Side-chain edits in a minibinder against a bacterial methyltransferase

The target was a bacterial methylated-DNA--protein-cysteine methyltransferase.

Target sequence: MKKRFSYQTKIGNIYITEDKSSIVGINFKKPLTPAEEVETLLMREAFTQIEEYLAGRRKEFRLPLKPKGTYFQEKVWEELQKIPYGHTVSYKEIAQAIGQPKAMRAVGQANNKNNIAICIPCHRVISADGKLSGYAGGVKVKQFLLDLEREVIKKEGIKNAI

Starting binder sequence: QLQEYIREQMAEVSRQFSPKALERFKRRVARVLERAARGEEGGEEEDEKEDEKESGEEGEEYLDVASMYIADLLMRIQALQAAAQ

Structure prediction before any mutation:
């Protein structure tokens, strides 16, 4: 049986789903799939790392993530995890990286279907013209995460210059 | 194994698509398979543009779902072709 628990963050509620000692979901809306409502140690660790990230203190997550999807979806999500903190890529760049250079619409769909938000950084994919498009937590959350990462990088650059 | 995958995907999409959209999707799948059998590349961009013209009633939702399944099918075909080399 999957286990699920919700947490309050400054960007709203998140729902963490665990299956067999792996994180299989981090969602901004309560999933409809059945789960036992119980907090685990792994969920508390995941929440701690997410809070550190939201405070600008963490750039990488050290969690057992196990996103499940179609063959194509999992390839897209693997590629998303390679996008460095503070960087963005276009949907076309992801499509090219997975060997499907004309599959931009499909990449967008896979990006929107990311079931482990924040930790798999689908917010780092934007349109080539710089416009924000679909994100599971909405455009405002996506913009917040991008601004957070940019501000952290900017502050570190100023510190290193002095 | 590819035929079984296609059969499973058709069953899944038949719950999501209207009869018209399902026939449109089936035609697109058939074109992909025919090109693959001939060893041909390309044609997906033209197929997508044709779908955009025909999909007016279902709009973006059909295009989003169809494109995802077509991309997954193409990736599976590429993997099978690579394994045969």

All structures and binding outcomes here came from computation rather than experiment.

Step 1. Predicted binding under A71L, D72Y and L74I, all in binder helix 4, was severely impaired. Binder Ala71 had rested against target Phe72, Leu74 had grazed target Gln100, and Asp72 had hydrogen-bonded to the backbone of target Tyr71 and Phe72. The variant had no reliable bound position. Losing a carboxylate suited to backbone NH groups may have mattered, but the edits were not separated.

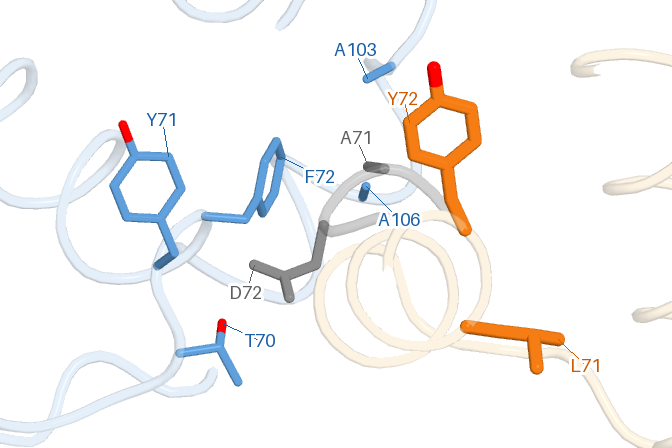
D72Y and A71L overlaid on the earlier pose near target Tyr71, Phe72 and Ala106, with old side chains gray, new ones orange and target residues blue. The close-ups each come from a single predicted structure, whose polar contacts are dashed; the text follows the consensus of the predictions, so the two can differ.

Step 2. L63R and M68E made the binder bind about as well as the baseline, by prediction. In helix 4, Glu68 added a hydrogen bond to target Gln73 and a salt bridge to target Lys113. However, binder Arg63 put positive charge beside target Arg105, where leucine had packed, and binder Glu48 lost its bridge to that arginine. Gains and losses may have cancelled, and neither edit was kept.

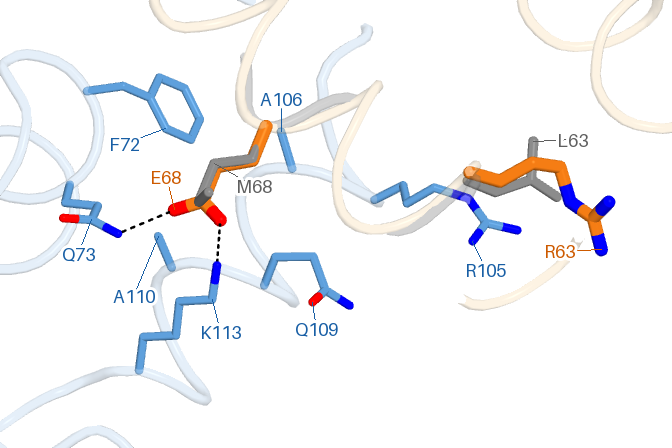
M68E and L63R with target Gln73, Arg105, Gln109 and Lys113.

Step 3. S67A yielded a binder expected to grip far less firmly than the baseline. Ser67 in helix 4 had lain against target Arg105, and without its hydroxyl this binder could not be placed with confidence. That contact alone did not explain so large a loss.

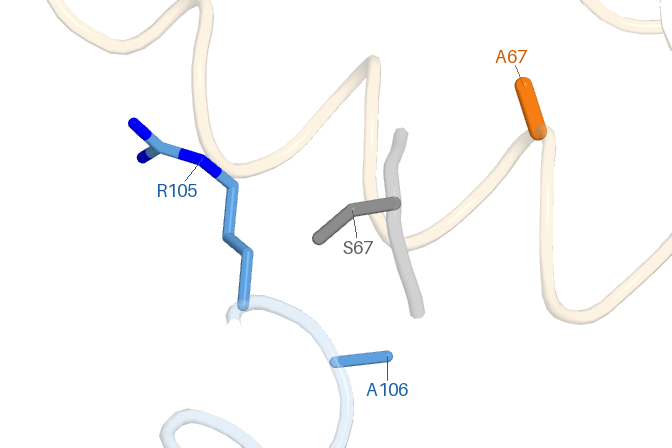
S67A overlaid on the earlier pose beside target Arg105 and Ala106.

Step 4. Modelled binding after V65Q was far worse than the baseline's. No dependable complex emerged, although Val65 in helix 4 had made no steady target contact, so the contacts offered no explanation.

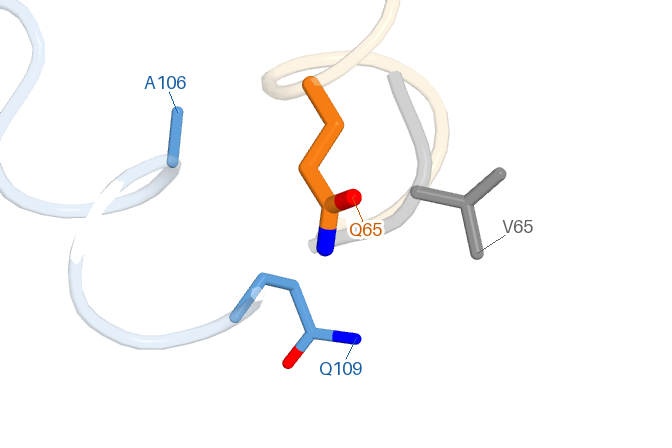
V65Q overlaid on the earlier pose near target Ala106 and Gln109.

Step 5. The computed affinity of the E60Y, D72W and Q78K variant came out far behind, and its placement was uncertain. In helix 4, aromatic rings replaced Glu60, which had paired with target Arg105, and Asp72, which had bonded to the target backbone. Binder Gln78 had only brushed target Gln100. As in step 1, losing Asp72 was a plausible but unisolated cause.

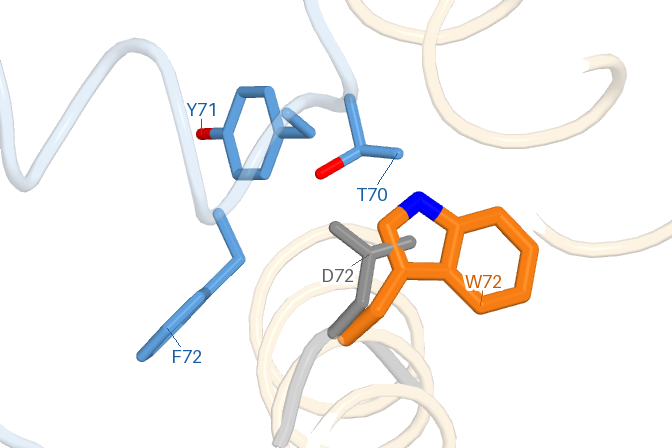
D72W overlaid on the earlier pose near target Thr70, Tyr71 and Phe72.

Step 6. In the predictions, E48D and E52D appeared neutral and were not kept. In helix 3, Glu48 had formed a salt bridge with target Arg105, while Glu52 had scarcely reached it. Neither shorter aspartate held a steady contact, but binder Asp64 gained a hydrogen bond to target Gln109, perhaps compensating.

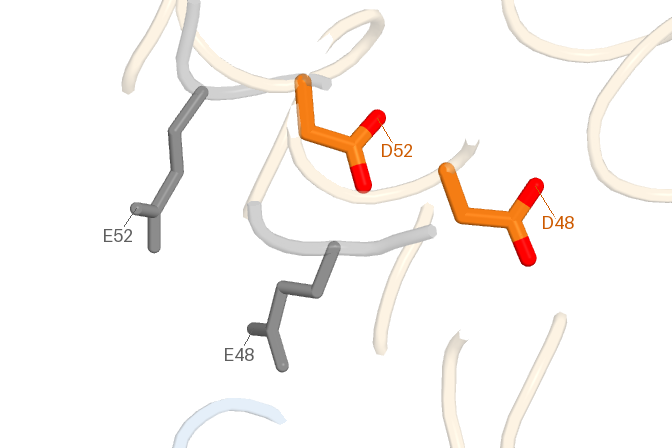
E48D and E52D, with the old binder overlaid on the new pose and no target residue close enough to draw.

Step 7. Predicted binding under E48K, L63K and D64E was greatly impaired, leaving no trustworthy pose. Binder Glu48 and Asp64 had both paired with target Arg105, and binder Leu63 had packed against it. The lysines may have repelled the arginine, and the longer acid may have fitted poorly.

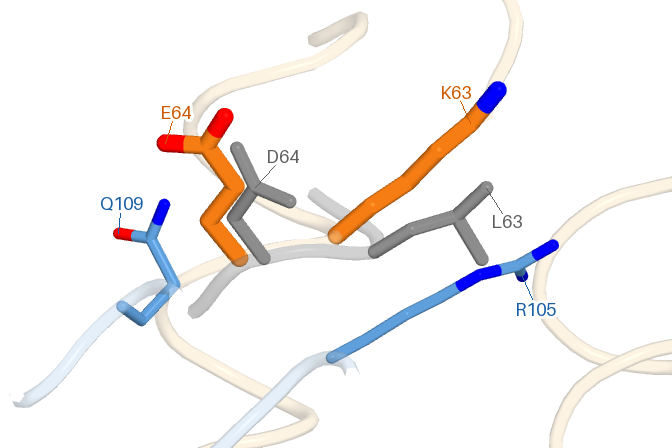
D64E and L63K with target Arg105 and Gln109.

Step 8. D64L made the binder bind worse in the model. Asp64 in helix 4 had formed a salt bridge with target Arg105 and touched target Gln109. Leucine is similarly branched but uncharged, and the variant docked unconvincingly, suggesting that the charge mattered.

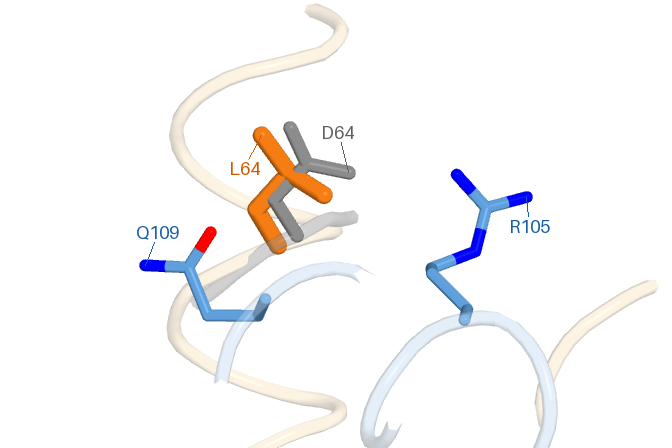
D64L with target Arg105 and Gln109.

Step 9. L74N yielded a binder predicted to grip about as firmly as the baseline, which was retained. Asparagine, like leucine, only skimmed target Gln100, so this helix 4 position apparently did not depend on a hydrophobic side chain.

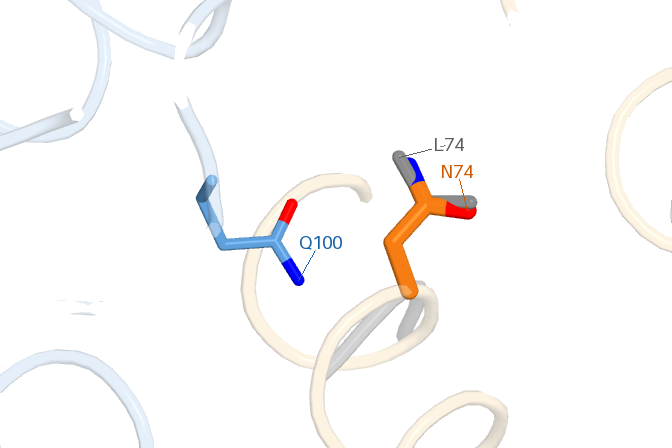
L74N beside target Gln100.

Step 10. Computed binding after D64K was worse than the baseline's, with no well-defined complex. A positive side chain replaced an acidic partner of target Arg105. Together with D64L, this pointed to the lost salt bridge as the shared cost.

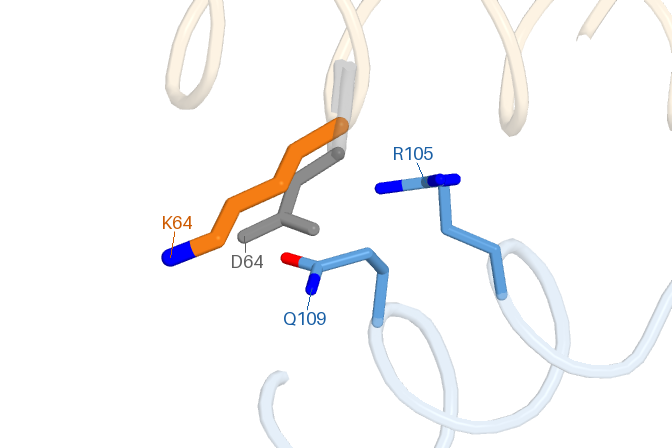
D64K with target Arg105 and Gln109.

Step 11. The predicted affinity of the A71G variant came out far behind. Binder Ala71 had set its methyl group against target Phe72. Glycine removes that group and tends to loosen helices, and either effect could explain why no reliable pose remained.

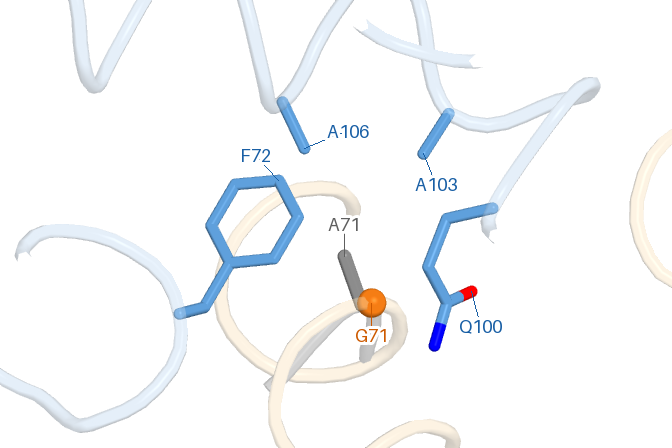
A71G overlaid on the earlier pose near target Phe72, Gln100, Ala103 and Ala106.

Step 12. A71Y and R76V appeared to boost modelled binding greatly, and both entered the baseline. The binder's new Tyr71 kept alanine's contact with target Phe72 and also reached target Gln100, Ala103 and Ala106. Binder Val76 lay against the target's own Tyr71, as arginine had, and binder Met68 gained contact with target Phe72. The ring plausibly filled space between the target's helices and loop, though neither edit was tested alone.

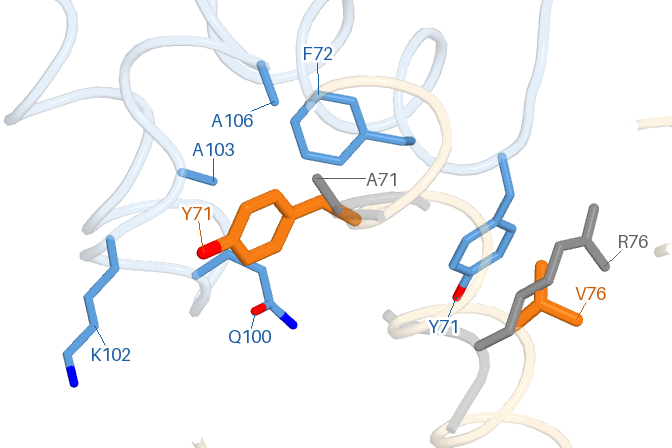
A71Y and R76V with target Tyr71, Phe72, Gln100, Ala103 and Ala106.

Step 13. Predicted binding under D64L and M75W was severely impaired relative to the new baseline, and the pose became uncertain. D64L again removed a bridge to target Arg105. Met75 in helix 4 had nestled among target Tyr71, Phe72, Lys75 and Gln100, where rigid tryptophan may have fitted less well than flexible methionine.

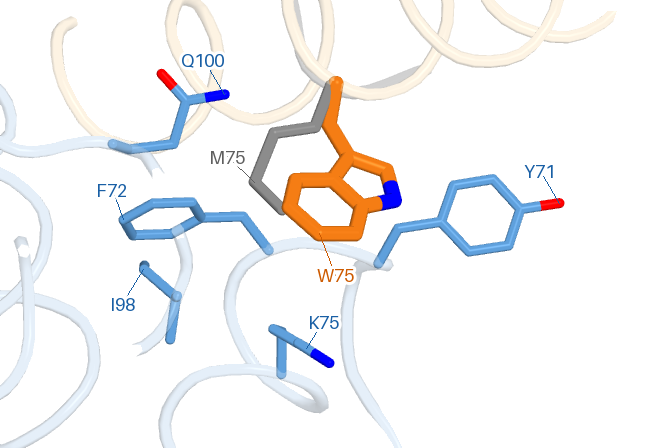
M75W with target Tyr71, Phe72, Lys75, Ile98 and Gln100.

Step 14. E45S and L74A made the binder bind worse, by computation. Ser45 in helix 3 lost glutamate's salt bridge to target Lys102, and binder Ala74 lost a faint contact with target Gln100. Binder Glu48, Leu63 and Ser67 also lost contacts with target Arg105. New packing by binder Val65 against target Gln109, and by Met68 against target Ala110 and Lys113, apparently did not compensate.

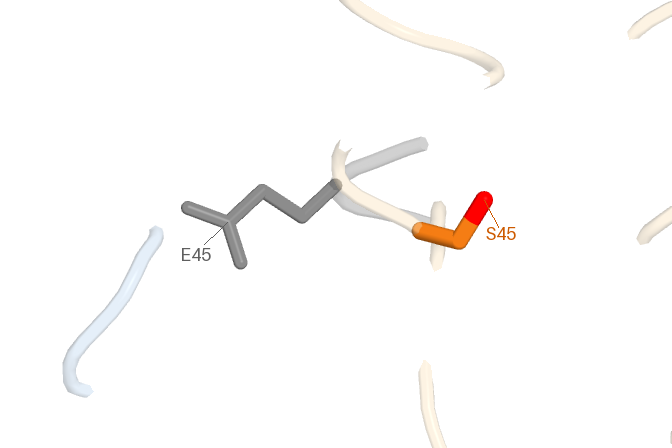
E45S, with the old binder overlaid on the new pose and no target residue close enough to draw.

Step 15. E52D, Y71W and M75Y yielded a binder expected to grip far less firmly, without a credible docking position. Binder Glu52, by now paired with target Arg105, was shortened, while binder Tyr71 and Met75, both against target Phe72 and Gln100, were enlarged. Crowding was possible, but no single edit could be blamed.

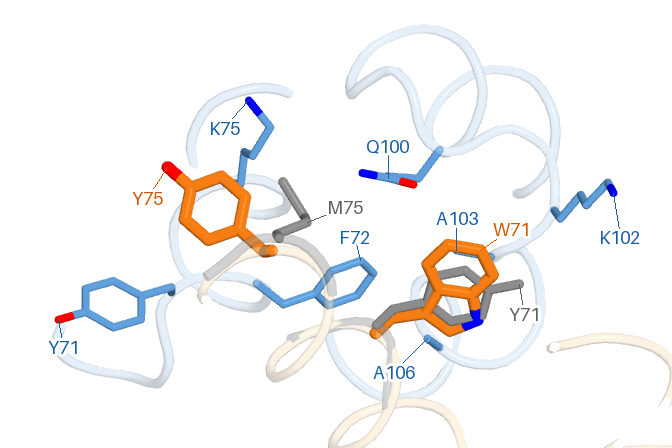
Y71W and M75Y with target Tyr71, Phe72, Lys75 and Gln100.

Step 16. Predicted binding after L74K was better than the baseline's, and the edit was carried forward. Lysine packed against target Gln100 and hydrogen-bonded to it. Its long chain and terminal donor probably reached a partner that leucine and asparagine had only grazed.

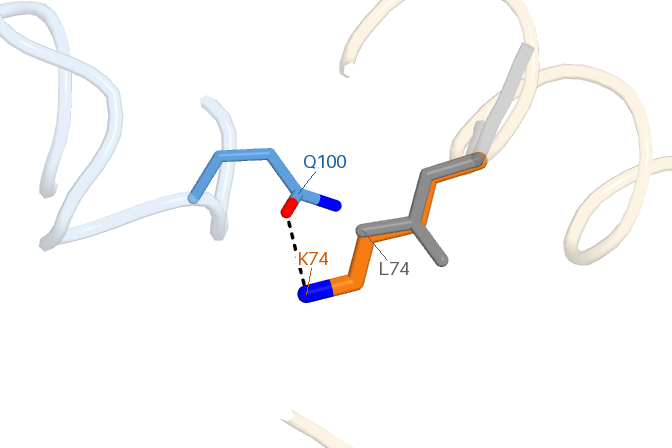
L74K beside target Gln100.

Step 17. The computed affinity of the E60K, V65Q and S67A variant came out far ahead, making it the baseline. Binder Gln65 hydrogen-bonded to target Gln109. Binder Ala67 stayed against target Arg105 and Ala106 without serine's bond to the Ala106 backbone, and binder Lys60 gave up a salt bridge to Arg105. Binder Glu48 and Met68 gained packing against target Arg105 and Thr70, respectively. V65Q and S67A had each been very harmful alone in the starting design, so their effects seemingly depended on each other, on E60K or on the edits already kept.

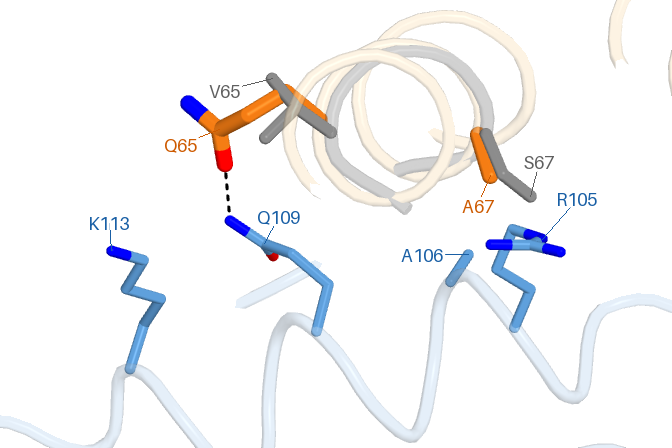
S67A and V65Q with target Arg105, Ala106, Gln109 and Lys113.

Step 18. L63F, Q65F and D72T appeared to compromise predicted binding severely, leaving no dependable complex. Binder Leu63 had packed against target Arg105, and phenylalanine could not reproduce the hydrogen bond from binder Gln65 to target Gln109. Threonine also removed the carboxylate that had held the backbone of target Tyr71 and Phe72. Any of these changes could have contributed.

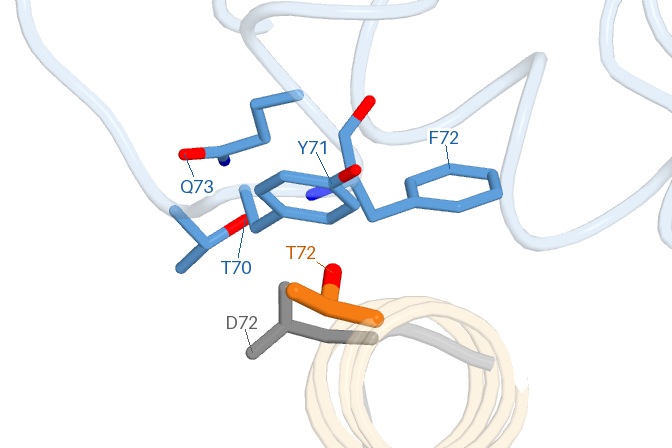
D72T overlaid on the earlier pose near target Thr70, Tyr71, Phe72 and Gln73.

The best design came from step 17. It carried E60K, V65Q, S67A, A71Y, L74K and R76V, and was predicted to bind far better than the start, through a confidently modelled interface.

Final binder sequence: QLQEYIREQMAEVSRQFSPKALERFKRRVARVLERAARGEEGGEEEDEKEDEKESGEEGKEYLDQAAMYIYDLKMVIQALQAAAQ

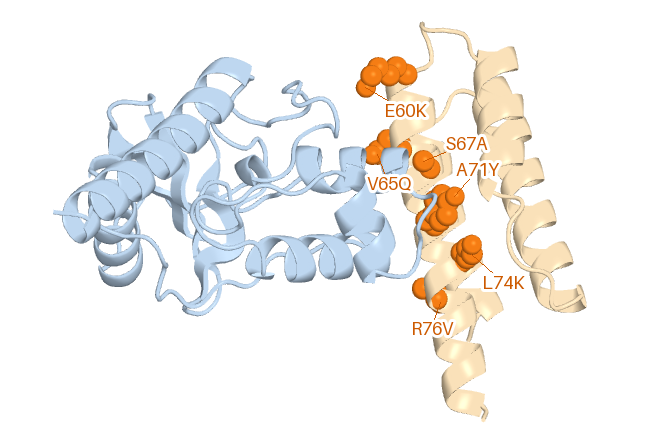
The final complex, with the target pale blue, the binder pale orange and side chains that differ from the start as orange spheres.

The predictions favored a binder whose helix 4 surrounded target Phe72 with Met68, Tyr71 and Met75, while binder Asp72 bonded to the adjacent target backbone. They also favored acids facing the target's basic residues: binder Glu45 for Lys102, and binder Asp64, supported by the more tolerant Glu48 and Glu52, for Arg105. Long polar side chains suited the target's glutamines, with binder Lys74 reaching Gln100 and, only in combination with other edits, binder Gln65 reaching Gln109 alongside a small Ala67.

On the binder, the predictions argued most directly against glycine at position 71 and leucine or lysine at 64. Replacing Asp72, placing aromatics at 75 and putting leucine or tryptophan at 71 also accompanied large predicted losses, although those edits were only ever tried together with others.